# An antibody Fv against ribosomal protein S16

A lone tryptophan sat on a strand of the binding site, among arginines, lysines and a glutamate. It belonged to the target, 30S ribosomal protein S16 from candidate phyla bacteria, and the binder facing it was an antibody Fv.

Target: MLTIRFQPVGRKHSKMYRVVVAEKTRSVSKKVKENLGWYNPHTKESKLNEDRIKFFVENNVEISESAFSLFKKQGLVK

Starting Fv: VH: QVQLVQSGGGVVQPGRSLKLSCLASGYTFTNYNMNWVKQRPGRGLEWIGRINPDSGSTHYNQDFKDRFTISRDKSKNTLYLQMNSLRPEDTAVYYCARSEPISFDDWGQGTLVTVSS VL: DIQMTQSPSTLSASVGDRVTITCKASENIDDFLSWYQQKPGKAPKLLIYGASILETGVPSRFSGSGSGTDFTLTISSLQPDDFATYYCGQSEDDPRTFGQGTKVEVK

Folding the sequences together gives this model.
Amino acid sequence: MLTIRFQPVGRKHSKMYRVVVAEKTRSVSKKVKENLGWYNPHTKESKLNEDRIKFFVENNVEISESAFSLFKKQGLVK
Amino acid sequence: QVQLVQSGGGVVQPGRSLKLSCLASGYTFTNYNMNWVKQRPGRGLEWIGRINPDSGSTHYNQDFKDRFTISRDKSKNTLYLQMNSLRPEDTAVYYCARSEPISFDDWGQGTLVTVSS
Amino acid sequence: DIQMTQSPSTLSASVGDRVTITCKASENIDDFLSWYQQKPGKAPKLLIYGASILETGVPSRFSGSGSGTDFTLTISSLQPDDFATYYCGQSEDDPRTFGQGTKVEVK
Repeated sequence: MLTIRFQPVGRKHSKMYRVVVAEKTRSVSKKVKENLGWYNPHTKESKLNEDRIKFFVENNVEISESAFSLFKKQGLVK
Repeated sequence: QVQLVQSGGGVVQPGRSLKLSCLASGYTFTNYNMNWVKQRPGRGLEWIGRINPDSGSTHYNQDFKDRFTISRDKSKNTLYLQMNSLRPEDTAVYYCARSEPISFDDWGQGTLVTVSS
Repeated sequence: DIQMTQSPSTLSASVGDRVTITCKASENIDDFLSWYQQKPGKAPKLLIYGASILETGVPSRFSGSGSGTDFTLTISSLQPDDFATYYCGQSEDDPRTFGQGTKVEVK
């Protein structure tokens, strides 16, 4: 079962996230199916592949709370 | 099409102030942080700071923090750089740039500021 | 602050040459590195982001590699349009910092 979630990257005290599609039981650092973008919570900057995110949303892929909140702010979900 | 159009440069005397403008179009202004970048003649690029245009929150390179202020006008889609107590070493081209988490993806054409007695 | 060091500072090359520019970060920046091209009198132009991802509209002769602290920009076959100054820039931490630049000029 696929899920969309944040993959933490960068420094311990200044982490950025990749937004990824992965198997629910997989490590976030391994077996990523697709990179959907990046999010920096410190700067609030994001770069998201909107077409691919819309595809997964339309196919009812599970989305973590953190990713859903970001997508809502960007108008990609309700 | 993203466009960043800059204005407000010129020649000024040391100790004076100058305010630069950067007009954004072709995207939702409040969705992207905006930045100022300095380039002295024959030298590299120096990041001055950024602003979140939605909240107005700013972050500065400490080398510029006390004399330079970044602001914006959301209704005009315009970014500003207020430069005070100008010195000869402030002579440079100043760029506005839109940022994403890992890049500066669009840049203005640059504004030349010359500080000379 | 994360220091970015480019090598070489100046590179003389001919059309058709394979050109390699390196960038070293003073600390681990994962893949949070971008490459920019700047021609005289023009703004920097984003070429590569995420260390290796080509920006839309950038010719495929440009490629980027590396992660952590060591990064490389390669031009597989230099074209006349490629004589310019190249900068790397890191986005891992504030202040954002750039390499000092590499000028690629006609041999």

Every structure and binding outcome here was predicted by computer, not measured. Binder residues carry a VH or VL label, and the rest belong to the target. Numbering is sequential along each chain and follows no antibody scheme. Each mutant was compared with its parent, the best design at that point.

At the outset, VH lay against Trp38 and the stretch from Thr43 to Lys47. VL shared that surface and reached across Val9, Met16 and Arg18 to the loop carrying Gly10 and Arg11.

## VH Pro101Lys

VH Pro101, in CDR-H3, rested against Trp38, Glu45, Ser46 and Lys47. When lysine was modeled there, the complex was severely destabilized. The mutant had no reliable pose, but a long, charged chain probably fitted poorly where a compact ring had been.

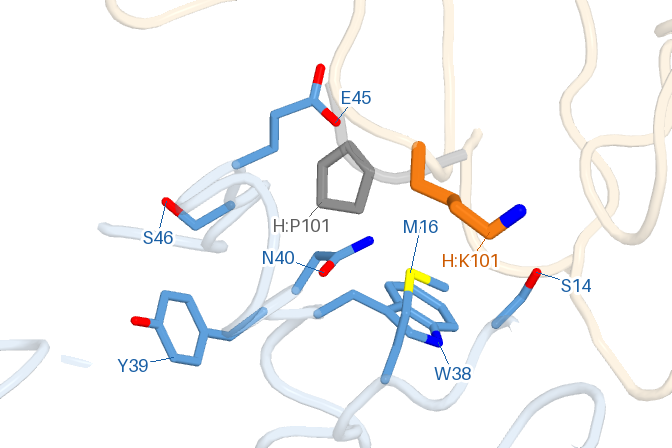
VH Pro101Lys, with the old side chain gray, the new one orange, and target residues including Trp38, Glu45 and Ser46 blue. The close-ups each come from a single predicted structure, whose polar contacts are dashed; some don't hold up in repeat predictions, and the text doesn't count them.

## VH Asn33Trp

VH Asn33, in CDR-H1, hydrogen-bonded to Glu45 and the backbone of Thr43. Tryptophan was evaluated in its place, and the prediction was unfavorable. Its contacts remained uncertain, though a bulky indole seemed unlikely to reproduce the small amide's bonds.

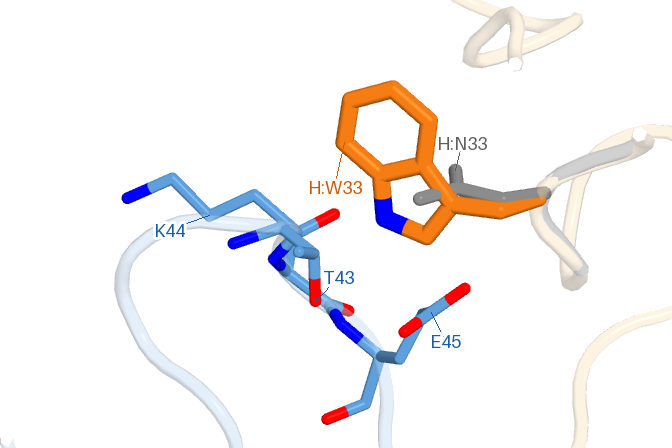
VH Asn33Trp laid onto the parent's pose, beside Thr43, Lys44 and Glu45.

## VL Asp31Ser

VL Asp31, in CDR-L1, formed a salt bridge with Arg18. The serine mutant was predicted to engage the target less strongly than the parent did. It could not be placed with confidence, and the likely cost was the negative charge facing the arginine.

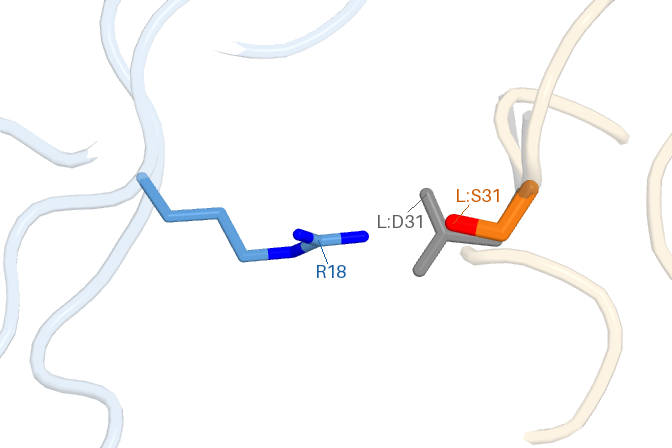
VL Asp31Ser superimposed on the parent's pose, with Arg18.

## VH Pro101Met

Methionine replaced the VH proline that lay against Trp38 and Glu45 through Lys47. Swapped into the parent, it sharply impaired predicted binding. No dependable arrangement emerged. Since an uncharged chain had now fared as lysine did, the proline's shape or its restraint on the loop probably mattered.

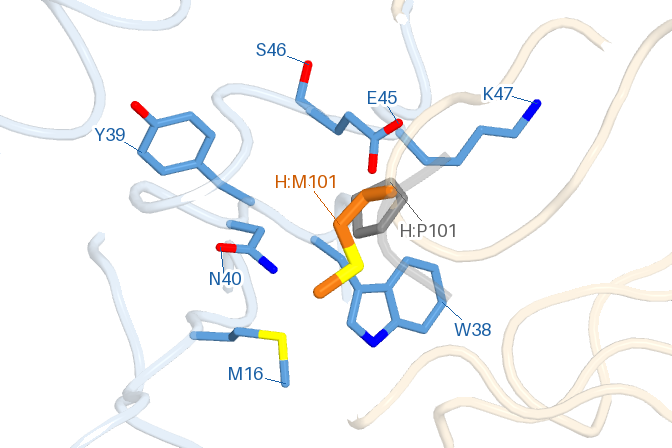
VH Pro101Met, with target residues including Trp38, Glu45, Ser46 and Lys47.

## VL Asp31Glu

This substitution lengthened the VL acid paired with Arg18 by one methylene. With it applied, binding was expected to strengthen, and the mutant became the parent. VL Glu31 kept the salt bridge and also packed against and hydrogen-bonded to Trp38, while VL Asp30 gained contact with Val9. Taken with the serine result, this suggested that both charge and reach counted.

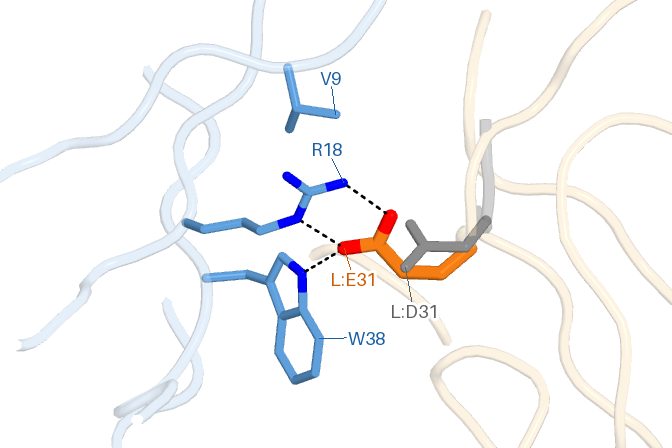
VL Asp31Glu with Val9, Arg18 and Trp38.

## VL Arg96Gln

VL Arg96, in CDR-L3, made a salt bridge with Glu45. In the prediction, glutamine seemed to hurt binding badly. The pose was unresolved, but a neutral amide presumably could not replace the positive charge beside that carboxylate.

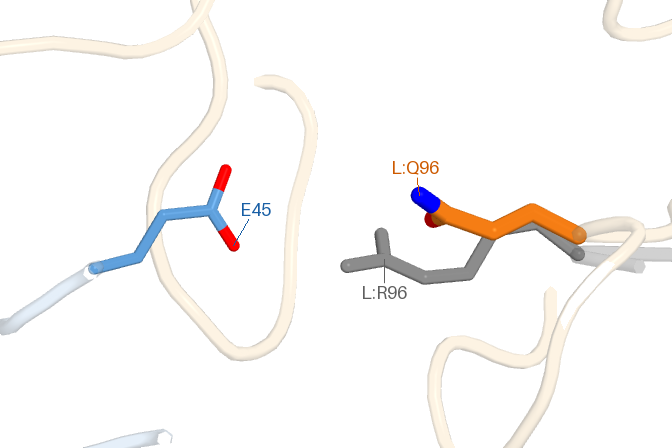
VL Arg96Gln with Glu45.

## VL Tyr49Asp

VL Tyr49, a framework residue, leaned on Lys47. When aspartate was modeled there, the complex was strongly destabilized. No trustworthy pose resulted. An acid might have paired with the lysine, but the ring's broad packing surface was apparently worth more.

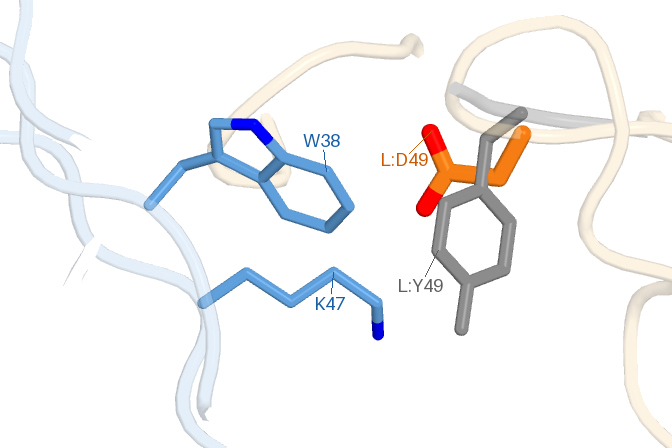
VL Tyr49Asp laid onto the parent's pose, with Trp38 and Lys47.

## VL Glu92Ala

In this parent, VL Glu92 of CDR-L3 hydrogen-bonded to the backbone of Arg11. Alanine was evaluated, the computed verdict was favorable, and the substitution was carried forward. The old bond gave way to one from the alanine's backbone to Ser14. Shedding a charge from an acidic loop may have let it settle differently.

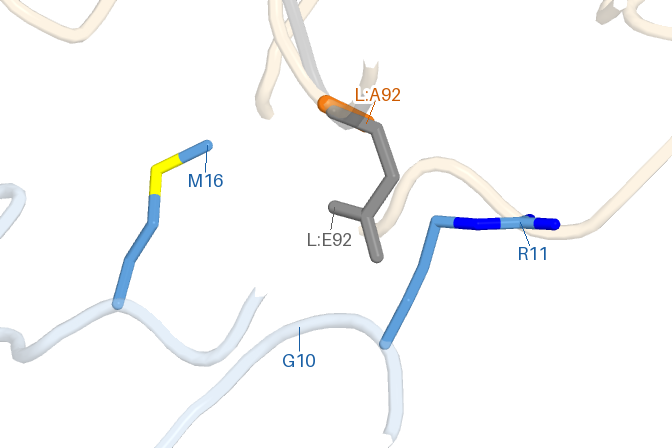
VL Glu92Ala with Gly10, Arg11 and Met16.

## VL Pro95Asp

VL Pro95, in CDR-L3, had no lasting contact with the target. The aspartate mutant was predicted to bind about as strongly as the parent, which was retained. Aspartate found no partner either. The bond from VL Ala92 to Ser14 and the packing of VL Asp93 against Arg11 disappeared, so neither seemed essential.

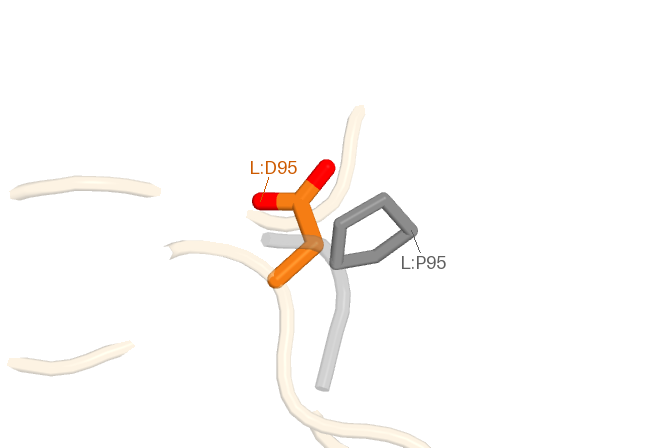
VL Pro95Asp, with no target residue near enough to draw.

## VL Arg96Asn

Asparagine replaced the VL arginine that still paired with Glu45. Introduced into the parent, it greatly impaired modeled binding. It made no persistent contact with the target, which again pointed to the loss of a long, positive side chain.

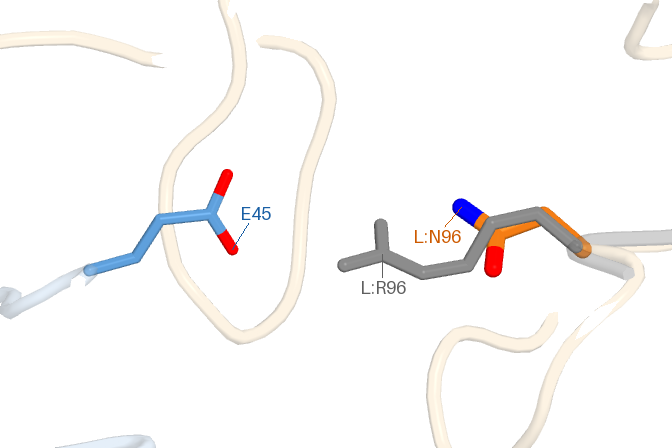
VL Arg96Asn with Glu45.

## VH Glu100Asp

VH Glu100, in CDR-H3, lay against Lys47 and formed a salt bridge with it. With aspartate there, binding was expected to tighten, and this mutant became the parent. Both interactions survived, and neighboring VH Pro101 gained contact with Asn40. The shorter acid may have drawn the loop closer.

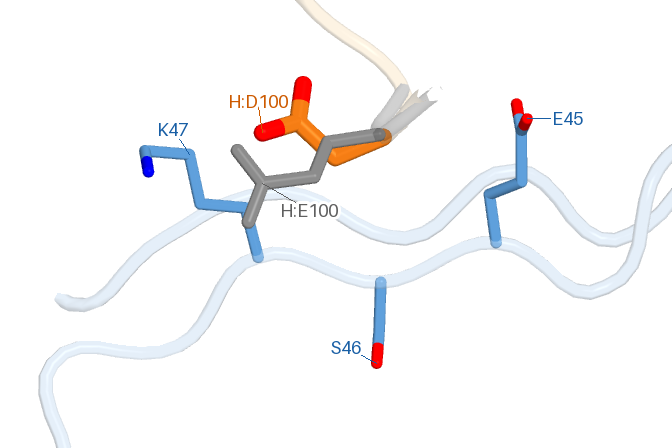
VH Glu100Asp with Glu45, Ser46 and Lys47.

## VH Asp100Leu

Leucine, similarly branched but uncharged, replaced the VH aspartate paired with Lys47. It appeared to hurt predicted binding. Packing against the lysine remained without the salt bridge, suggesting that the charge mattered. Elsewhere, VH Pro101 lost Asn40, VH Ile102 lost Lys47 and VL Asp30 lost its bond to Gly10. A new bond from the VL Asn28 backbone to Arg11 evidently did not compensate.

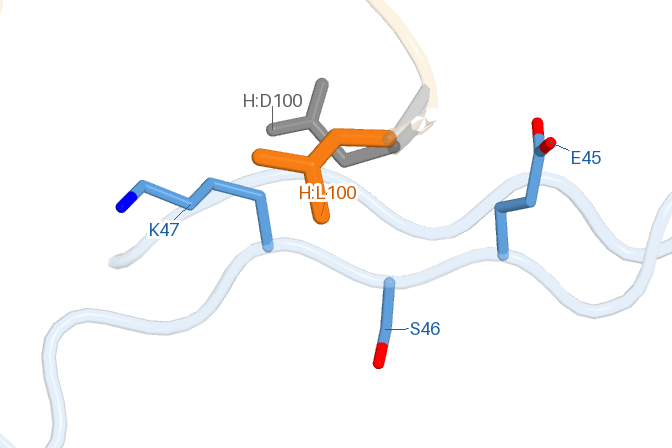
VH Asp100Leu with Glu45, Ser46 and Lys47.

## VH Pro101Asp

VH Pro101 now touched Trp38, Asn40, Glu45, Ser46 and Lys47. When aspartate was modeled in its place, the complex was heavily destabilized. The mutant had no convincing pose. Positive, neutral and negative replacements had all fared badly, implicating the loss of the ring itself.

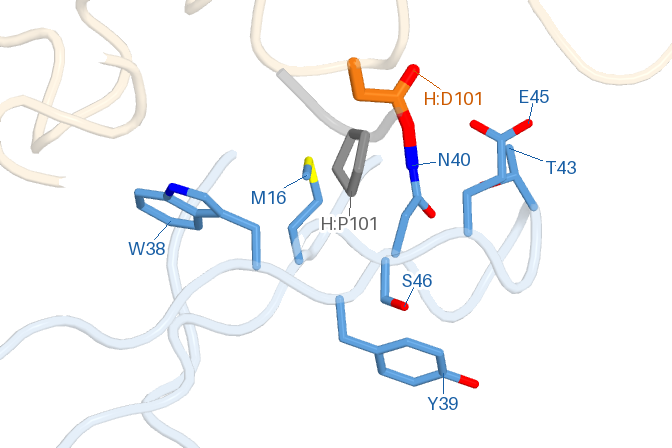
VH Pro101Asp, with target residues including Trp38, Asn40 and Glu45.

## VL Ala92Tyr

VL Ala92 bonded to Ser14 through its backbone. Tyrosine was evaluated there, and the prediction was neutral, so alanine stayed. The ring packed against Gly10 and Arg11, but the Ser14 bond went, as did the contacts of VL Ile2 with Arg11 and VL Asp30 with Gly10. With small and large residues comparable, the earlier gain probably came from removing glutamate.

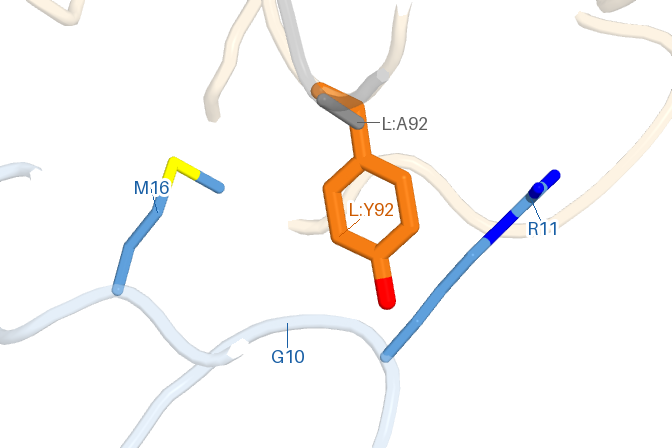
VL Ala92Tyr with Gly10, Arg11 and Met16.

## VL Glu27Pro

VL Glu27, in CDR-L1, formed a salt bridge with Arg11. The proline mutant engaged the target about as strongly as the parent in the model, and was not adopted. Proline rested against Arg11 instead. The bridge may have been dispensable because VL Asp93 also paired with that arginine.

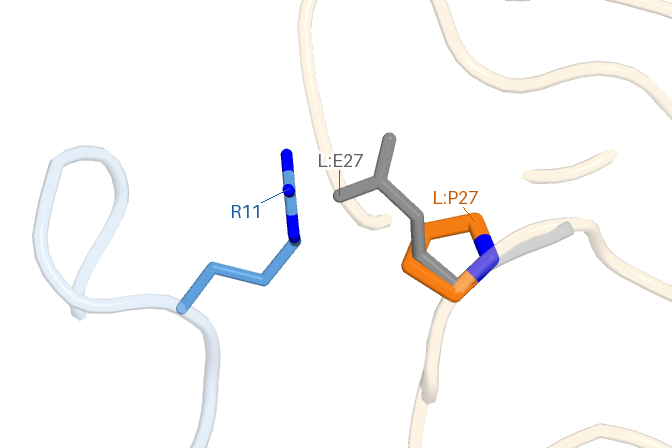
VL Glu27Pro with Arg11.

## VH Ile102Tyr

VH Ile102, in CDR-H3, contacted Trp38 and Lys47. Swapped into the parent, tyrosine severely impaired predicted binding. Its placement was uncertain, but the longer, rigid side chain may have crowded the space beside the tryptophan.

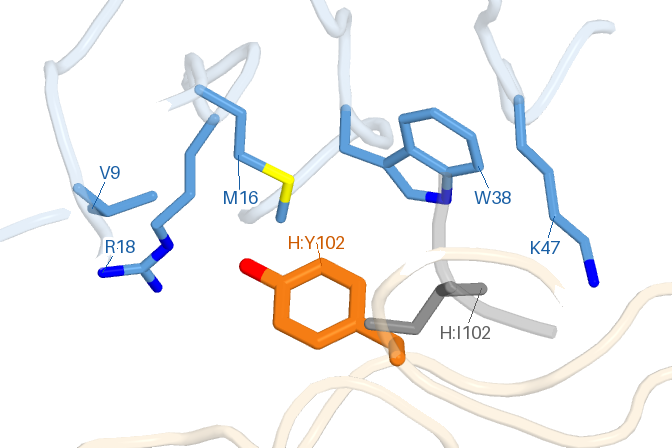
VH Ile102Tyr with Val9, Met16, Arg18, Trp38 and Lys47.

## VL Asp93Tyr

VL Asp93, in CDR-L3, lay against Arg11 in a salt bridge. With tyrosine there, binding was expected to remain about the same, and the parent stood. Tyrosine hydrogen-bonded to the Arg11 backbone and packed against Arg11 and Ser14. These gains apparently offset losing the bridge and the contacts of VL Ile2 with Arg11, VL Asp30 with Gly10 and VL Ala92 with Ser14.

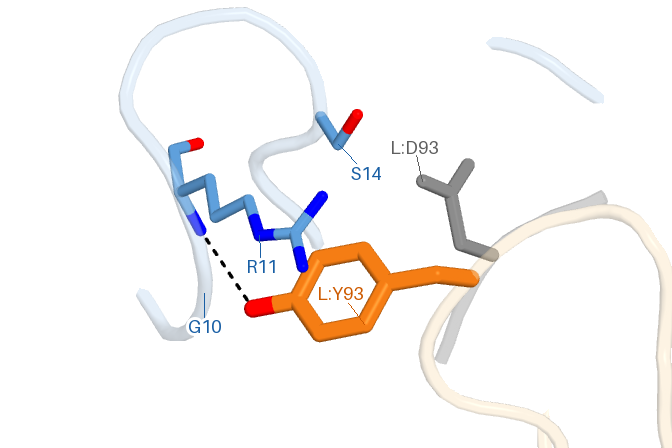
VL Asp93Tyr with Gly10, Arg11 and Ser14.

## VL Arg96Gly

In this parent, VL Arg96 only grazed Glu45. Glycine seemed to hurt predicted binding, though less than the amides had in their parents. It had no stable target contact. VH Asn33 lost its hydrogen bond to Glu45 and VH Pro101 lost Asn40, while VL Asp93 gained a bond to Ser14. Even a loosely engaged arginine may therefore have supported its surroundings.

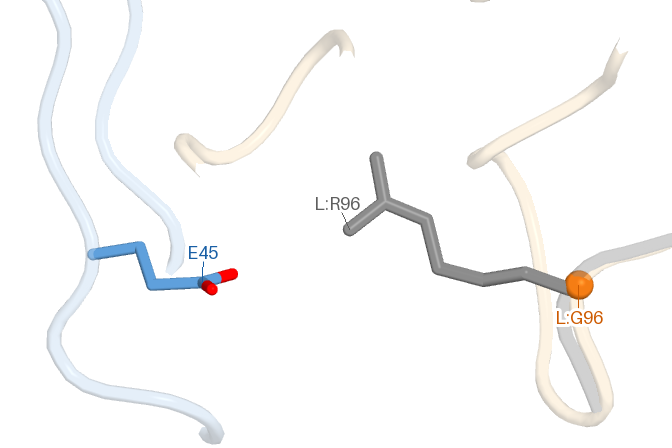
VL Arg96Gly with Glu45.

## VH Glu100Asp + VL Asp31Glu + VL Glu92Ala

The best design carried these three substitutions. It was predicted to bind far better than the starting Fv, and its interface was modeled with confidence.

Final Fv: VH: QVQLVQSGGGVVQPGRSLKLSCLASGYTFTNYNMNWVKQRPGRGLEWIGRINPDSGSTHYNQDFKDRFTISRDKSKNTLYLQMNSLRPEDTAVYYCARSDPISFDDWGQGTLVTVSS VL: DIQMTQSPSTLSASVGDRVTITCKASENIDEFLSWYQQKPGKAPKLLIYGASILETGVPSRFSGSGSGTDFTLTISSLQPDDFATYYCGQSADDPRTFGQGTKVEVK

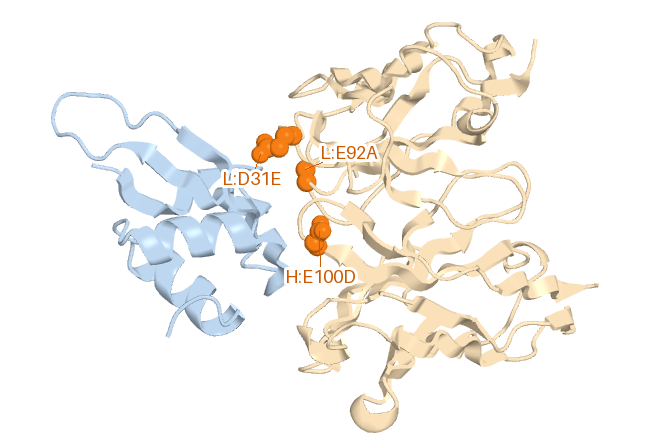
The whole final complex, with the target pale blue, the binder pale orange, and VH Asp100, VL Glu31 and VL Ala92 as orange spheres.

## What this target wants from a binder

The predictions favored close packing around Trp38 and Lys47, supplied by proline at VH 101, isoleucine at VH 102 and tyrosine at VL 49. Beside that core they favored acids of particular lengths: glutamate at VL 31 to reach both Arg18 and Trp38, and aspartate at VH 100 for Lys47. Near Glu45, they preferred a small hydrogen-bonding amide at VH 33 and arginine at VL 96.

The edge around Arg11 was more permissive, tolerating the substitutions at VL 27 and VL 93 and favoring an uncharged residue over glutamate at VL 92. On these predictions, the things to avoid were replacing the CDR-H3 proline, putting large aromatics at VH 33 or VH 102, trading the VL 49 ring for a short acid, and removing the charges that faced Arg18, Glu45 and Lys47.